Q: How does a small helical binder cover a patch of greasy side chains while also satisfying the polar groups around it?

A: That is the problem posed by this site on the mRNA interferase from Bifidobacterium, where isoleucines and methionines lie near asparagines, tyrosines and exposed backbone. Structures and outcomes here are computed, not measured: each effect comes from comparing predicted interfaces.

Q: The target sequence is: MTSWEYGDVLLVDLDPSKGHEQKKRRPVVVVSNDDYNRNCSMTVVIAISHGRGDFELHLPIAAVQREDGNGWIDGYAQVEQIRALDLEERNPARIGRLKDDDMDQITGALISCYIQPEMMIIPNYA

The starting minibinder, 66 residues long, is: GIERGIELFKKAAESGSKEDLEEFLRSLEEMPPEDVNKVFKEVAKEADKGLVLALLNEYIERERRR

The predicted pose of the binder on its target:
């Protein structure tokens, strides 16, 4: 298959955070650009959920109609759950694509979150 | 330093190659976090946001494993 594109919304299998949770198919949006996606085996994504809308790291997205006609993708982009994934290992299915304005807001907010002076001091975990 | 990191980012953005992306990321390993932030702040002004975000995430993940 070809590489995924910036703005694609996919349903993917995500690993449970603990060994007790069922593996779930969750919508993610591709936030890495097409060159990265093509040249690297990994694709950078963020999850979409109907979680806490008042949490400052959850950005509302405009509703996007699913391409399969089965309703809408809506909710919040969870900026704190950015991950690089090998999507081919996660049973991917494309279900839509966000508009450029929505993507600009999401990726701009992600960059601003991590580049702010006080938030840009990246902790050393070792 | 910072100017070299910015140059390497721009080279990677123009080429799109994995080798140039890796060279950029390696240049950040020797830098203190404040300088890395300055590099990303500067390149984010005009660079492709999807590329900035991909490389920022790579940097964060590599730092998390050190």
């Amino acid at each position: 298959m070809t590489s995924w594109e910036y703005g694609d919304v996919l349903l993917v299998d995500l690993d449970p955070s603990k060994g007790h949770e069922q593996k779930k198919r969750r919508p993610v949006v591709v936030v890495s650009n097409d060159d990265y996606n093509r040249n690297c085996s990994m694709t950078v994504v963020i999850a979409i959920s109907h979680g806490r809308g008042d949490f400052e790291l959850h950005l509302p997205i405009a509703a996007v109609q699913r391409e399969d006609g089965n309703g809408w993708i809506d909710g919040y982009a969870q900026v704190e759950q950015i991950r690089a994934l090998d999507l081919e290992e996660r049973n991917p299915a494309r279900i839509g694509r966000l508009k450029d304005d929505d993507m600009d807001q999401i990726t701009g907010a992600l960059i601003s979150c991590y580049i702010q002076p006080e938030m840009m001091i990246i902790p050393n975990y070792a | 330093g910072i100017e070299r990191g910015i140059e390497l980012f721009k080279k990677a953005a123009e080429s799109g190659s994995k080798e140039d992306l890796e060279e950029f990321l390696r240049s950040l390993e020797e830098m203190p976090p404040e300088d890395v932030n300055k590099v990303f702040k500067e390149v984010a002004k005009e660079a492709d946001k999807g590329l900035v975000l991909a490389l920022l995430n790579e940097y964060i993940e590599r730092e998390r494993r050190r």

The first variant combines the binder mutations K18R and E58D. Would it be expected to raise or lower binding?

A: Lys18, in helix 2, grazes target Asn39, while Glu58, in helix 4, lies against target Tyr36 and hydrogen-bonds to it. The pair is predicted to raise binding, so this variant becomes the current lead. Arg18 lightly contacts target Asn39 and Ser41, and Asp58 keeps both interactions with the tyrosine, although binder Gly50 loses its backbone hydrogen bond to target Asn33. The broader arginine head or the less flexible acid may suit this polar edge, but neither can be credited alone.

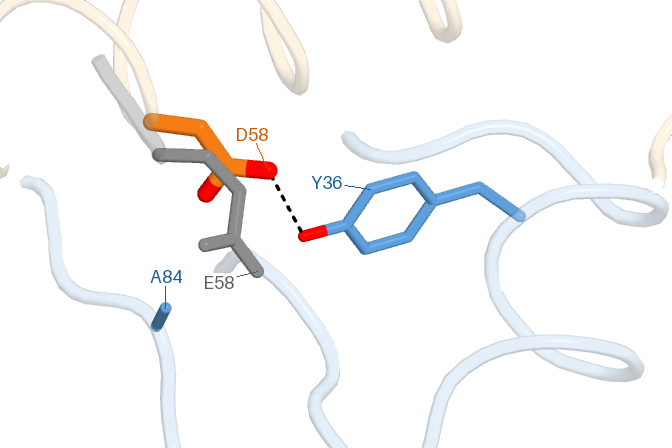
E58D is shown with target Tyr36 and Ala84, with the old side chain gray, the new one orange and target residues blue. These views use one predicted model apiece and draw its polar contacts as dashes; only those that persist from model to model count as bonds in the text.

Q: Binder Lys41, in helix 3, rests on target Ile115. Would K41F hurt the current lead's grip?

A: Yes, it is predicted to weaken binding greatly, and the binder can no longer be placed reliably. A hydrophobic ring beside isoleucine is chemically reasonable, so the contacts don't explain why it fails in this sequence.

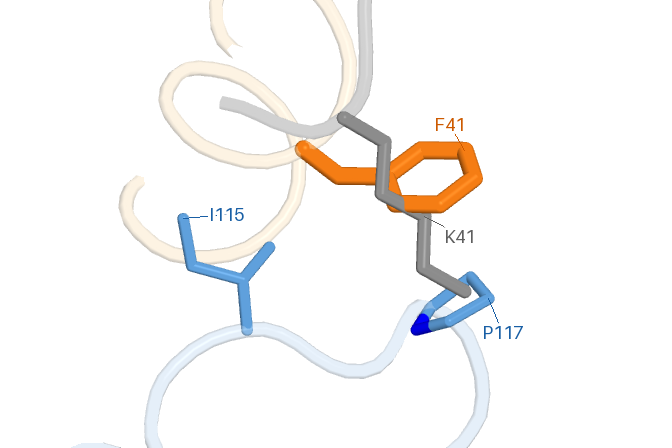
K41F is shown with target Ile115 and Pro117.

Q: Binder Val52, in helix 4, sits against target Ile111. Is the predicted effect of V52M on affinity positive, negative or null?

A: Negative, so valine stays. Met52 reaches both Ile111 and Ile115 on the target, but binder Lys49 loses contact with target Gly108. The longer chain may gain its extra reach by disturbing the fit of its neighbors.

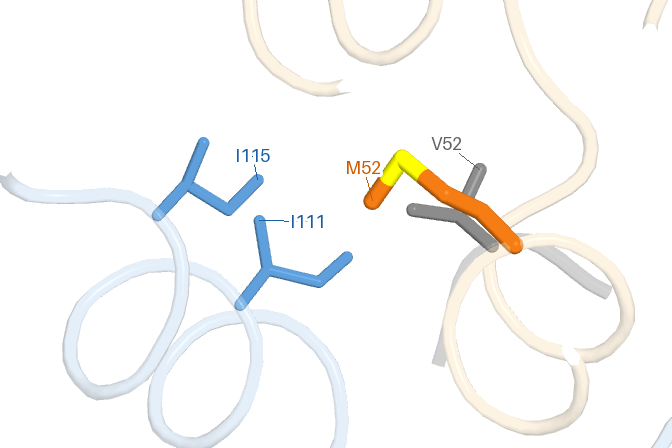
V52M is shown with target Ile111 and Ile115.

Q: One turn along, binder Leu56 leans on target Tyr114. Should L56H raise or lower binding?

A: Lower it sharply, the prediction says, and no dependable bound arrangement emerges. Histidine probably brings polar ring nitrogens into a hydrophobic region that offers them few partners. Leucine is kept.

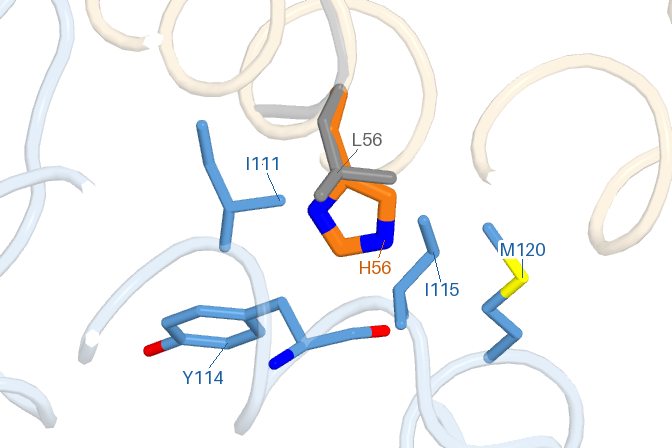
L56H, laid onto the earlier design's pose, is shown with target Ile111, Tyr114, Ile115 and Met120.

Q: Back at binder Lys41, which contacts target Ile115, would K41S hurt the grip?

A: Yes, modelled binding weakens, and the variant is set aside. Serine only brushes that isoleucine, and binder Lys49, Leu53 and Asp58 lose their packing against target Gly108, Ile82 and Tyr36, respectively. Lysine's long hydrocarbon stem seems to give support that a small polar side chain cannot.

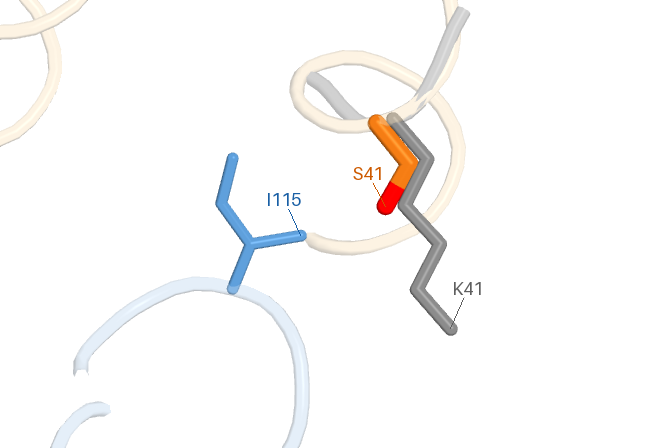
K41S is shown with target Ile115.

Q: Binder Lys49, at the start of helix 4, lies across target Thr107, Gly108 and Ile111. Is the expected effect of K49L positive, negative or null?

A: Strongly negative, with no trustworthy model of the complex. Lysine, which stays, can lay its slender stem along a helix and leave its charge in water. Branched leucine may be unable to copy that fit.

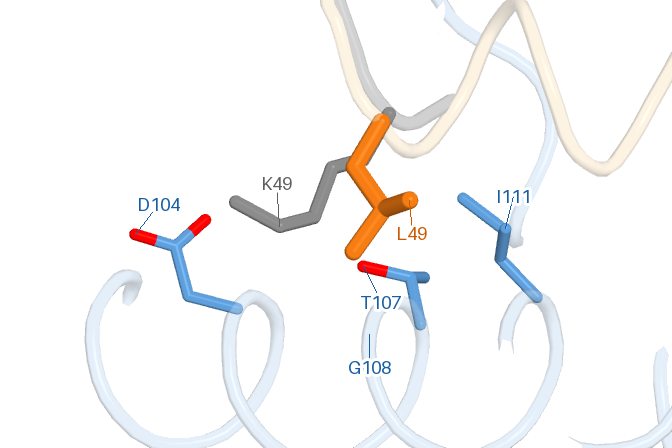
K49L, laid onto the earlier design's pose, is shown with target Asp104, Thr107, Gly108 and Ile111.

Q: Binder Val36, in helix 3, has no consistent contact with the target. Would V36E be expected to raise or lower binding?

A: Lower it, most likely by a lot, and the binder's placement becomes uncertain. No lost contact of the valine explains that, though a charge here might upset the packing among the binder's own helices. The current lead stands.

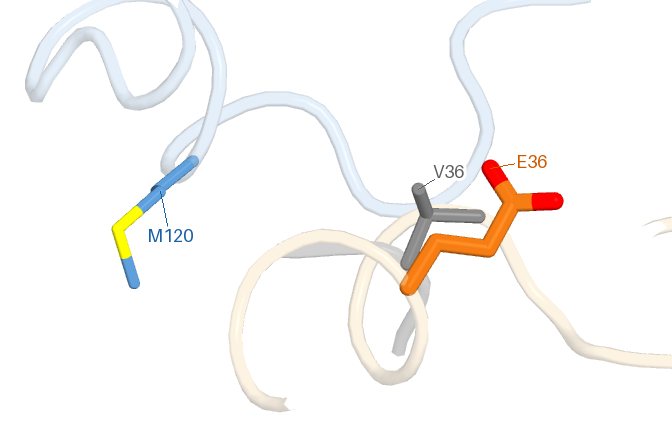
V36E is shown with target Met120.

Q: Binder Leu21, in helix 2, only skims target Tyr36 and Cys40. Would L21M hurt the grip?

A: No, it is predicted to improve it, and the mutation is carried forward. Met21 settles against target Asp35 and Tyr36. Elsewhere, binder Gly50 regains its backbone hydrogen bond with target Asn33, and binder Leu55 and Tyr59 now meet target Tyr36 and Met120, respectively. The longer, flexible side chain plausibly fills a gap and lets helix 4 seat more closely.

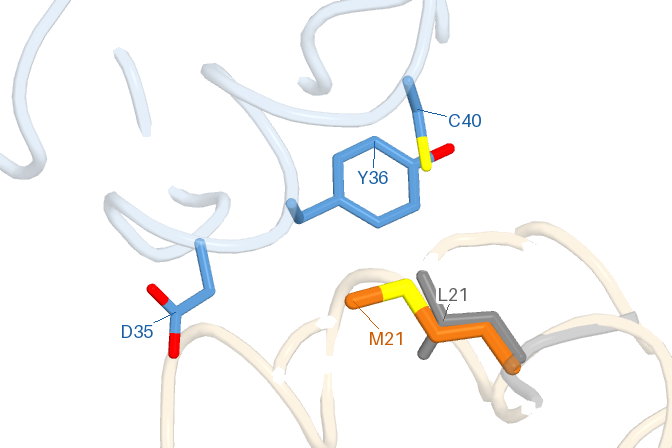
L21M is shown with target Asp35, Tyr36 and Cys40.

Q: In the current lead, Glu61 of helix 4 makes glancing contact with target Arg83 and Ala84. Is the effect of E61K on affinity positive, negative or null?

A: Strongly negative as computed, with no reliable binding position, so glutamate remains. Reversing the charge puts a cation near the target's arginine, which makes repulsion a likely cause.

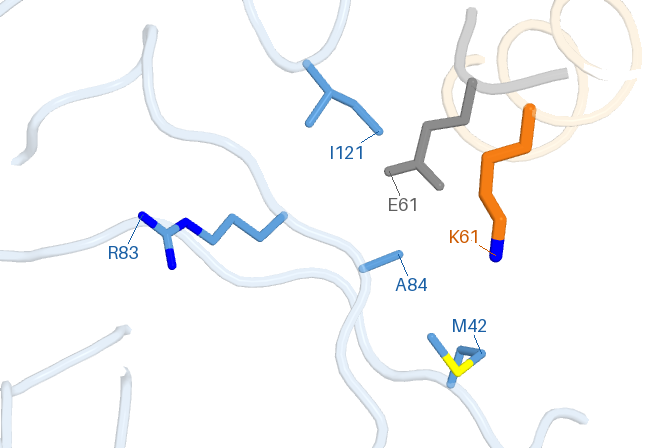
E61K is shown with target Met42, Arg83, Ala84 and Ile121.

Q: Binder Glu63, also in helix 4, has no lasting partner on the target. Should E63L raise or lower binding?

A: Predicted binding falls steeply, and the variant is dropped. Leucine finds no lasting partner either, so the contacts leave this unexplained. It may simply trade a useful surface charge for an exposed greasy group.

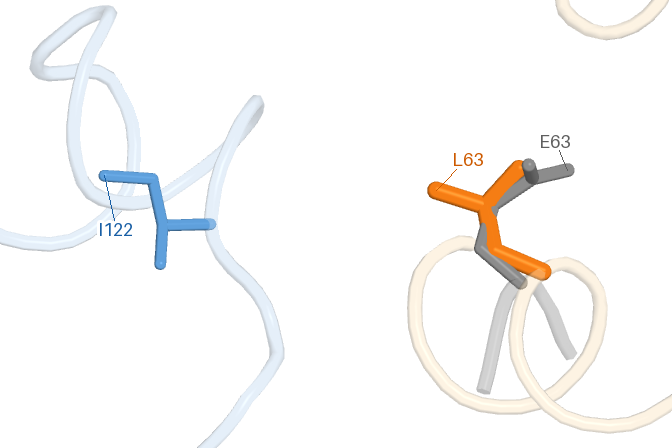
E63L is shown with target Ile122.

Q: In the same helix, Leu55 meets target Tyr36 and Arg64 rests on target Ile122. Would L55I together with R64N hurt the grip?

A: Yes, binding is expected to weaken greatly, and neither is kept. Ile55 has no stable target contact, and Asn64 touches target Pro123 instead. Binder Met21, Lys49 and Leu51 also lose their packing with target Asp35, Gly108 and Asn33, respectively. Branching near the backbone at 55 or shorter reach at 64 could be responsible, but this variant cannot separate them.

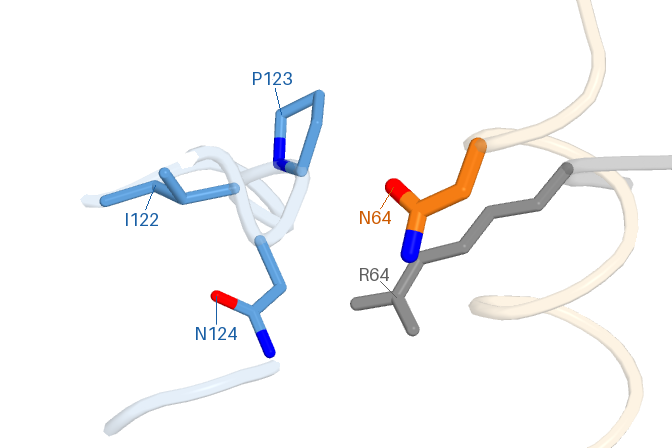
R64N is shown with target Ile122, Pro123 and Asn124.

Q: Binder Gly16, in a loop, hydrogen-bonds through its backbone to target Asn39, and Ala54, in helix 4, nestles against target Ser32 and Tyr36. Is G16N with A54V positive, negative or null for affinity?

A: Strongly negative in the prediction, which yields no convincing complex, so both are discarded. Each adds bulk where a tiny residue approaches the target. The loop may need glycine's flexibility, or valine may crowd the tyrosine, but neither cause is isolated.

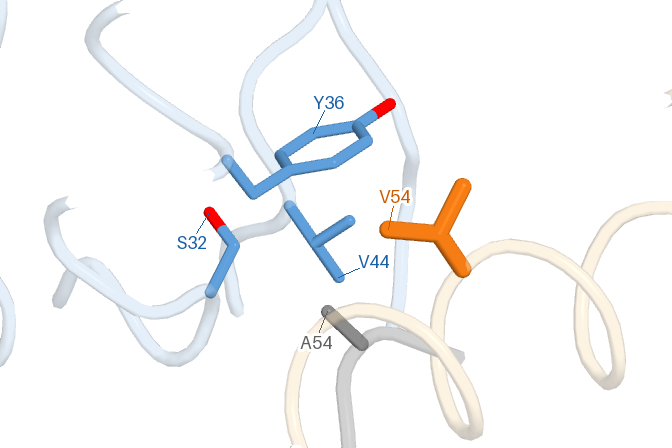
A54V is shown with target Ser32, Tyr36 and Val44.

Q: With binder Arg64 still on target Ile122, would R64I alone be expected to raise or lower binding?

A: Lower it substantially, most likely, so arginine stays. Ile64 holds no regular contact with the target, and binder Met21 loses target Asp35. Reach appears to matter more than hydrophobicity at this end of the helix.

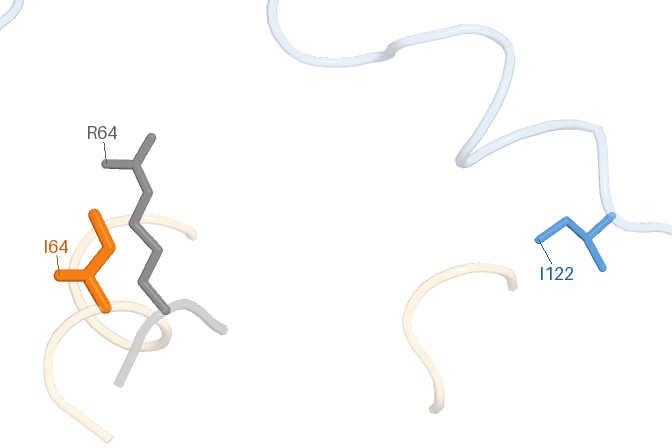
R64I is shown with target Ile122.

Q: Binder Asn57, midway along helix 4, sits against Val44 and Ile82 on the target's strands. Would N57M hurt the grip?

A: No, modelled binding improves, and this becomes the current lead. Met57 keeps both contacts and adds target Arg83. A flexible nonpolar chain probably suits valine and isoleucine better than an amide that must shed water. The gain comes even though binder Leu53 loses target Val31 and Ile82, and binder Leu56 loses target Tyr114.

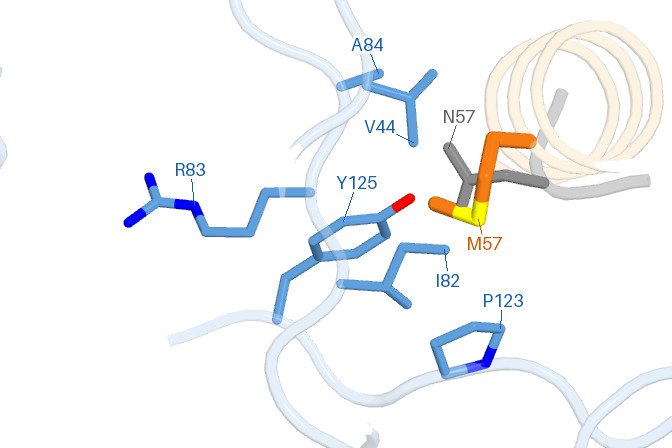
N57M is shown with target Val44, Ile82, Arg83, Ala84, Pro123 and Tyr125.

Q: Binder Arg18 now lies against target Asn39, and Leu51, in helix 4, against target Asn33. Is the expected effect of R18K with L51I positive, negative or null?

A: Strongly negative, with no well-defined placement, and the current lead is unchanged. The starting design forms a modelled complex with Lys18, which casts some suspicion on the branching of Ile51, but the mutations are not tested apart.

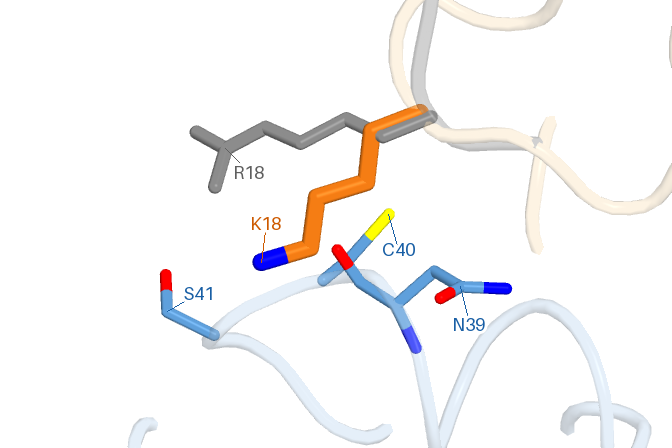
R18K, laid onto the earlier design's pose, is shown with target Asn39, Cys40 and Ser41.

Q: Binder Lys41 now contacts target Ile115 and Pro117. Relative to the current lead, would K41F be expected to raise or lower binding?

A: Raise it, most likely, and the mutation is kept. Phe41 covers target Ile115, Gln116 and Pro117. Binder Asn37 gains contact with target Met119 and a hydrogen bond to the backbone of target Met120, while binder Met57 reaches target Ala84. The same mutation fares very badly before L21M and N57M are present, so one or both may seat the binder in a way that lets the ring lie against the proline.

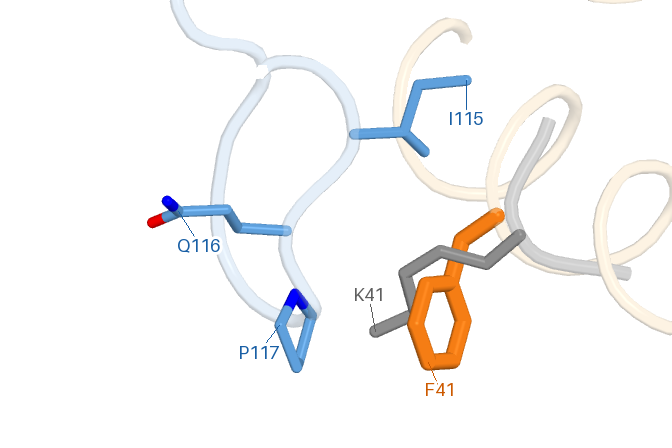
K41F is shown with target Ile115, Gln116 and Pro117.

Q: Which design ranks best overall?

A: The one carrying K18R, L21M, K41F, N57M and E58D. It is predicted to bind far better than the start, with a confidently modelled interface. Its sequence is: GIERGIELFKKAAESGSREDMEEFLRSLEEMPPEDVNKVFFEVAKEADKGLVLALLMDYIERERRR

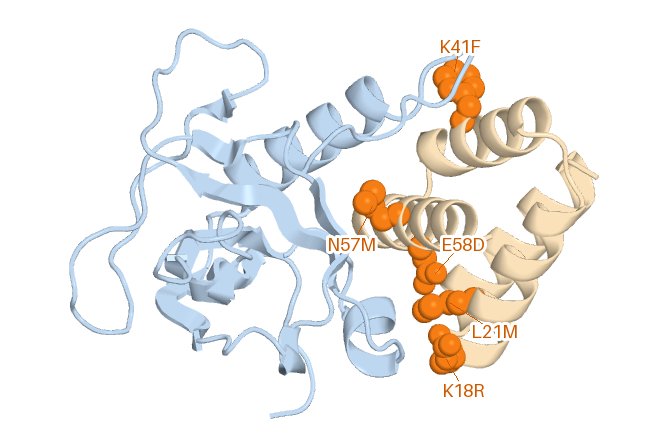
The whole final complex is shown with the target pale blue, the binder pale orange and side chains that differ from the start as orange spheres.

Q: What does this target want from a binder?

A: The predictions favor a largely nonpolar face on helix 4. Binder Val52, Leu53 and the stem of Lys49 gather around target Ile111, Leu56 meets target Ile115 and Met120, and a flexible Met57 reaches the target's strands. From the other helices, Met21 covers target Tyr36, and an aromatic Phe41 covers target Ile115 through Pro117, though it helps only in the design that has both new methionines.

At the polar edges, the favored design hydrogen-bonds from Gly16 to target Asn39, from Asp48 and Gly50 to target Asn33, from Asp58 to target Tyr36, from Asn37 to the target's backbone, and from Glu61 and a long Arg64 to target Tyr125.

On the binder, the predictions disfavor serine at 41, leucine at 49, methionine at 52, a polar ring at 56, a positive charge at 61 and a shorter side chain at 64. Extra bulk at 16 or 54 and isoleucine at 51 or 55 are suspect, though seen only in paired mutations. The predictions also favor keeping Val36 and Glu63, even though neither holds a regular contact with the target.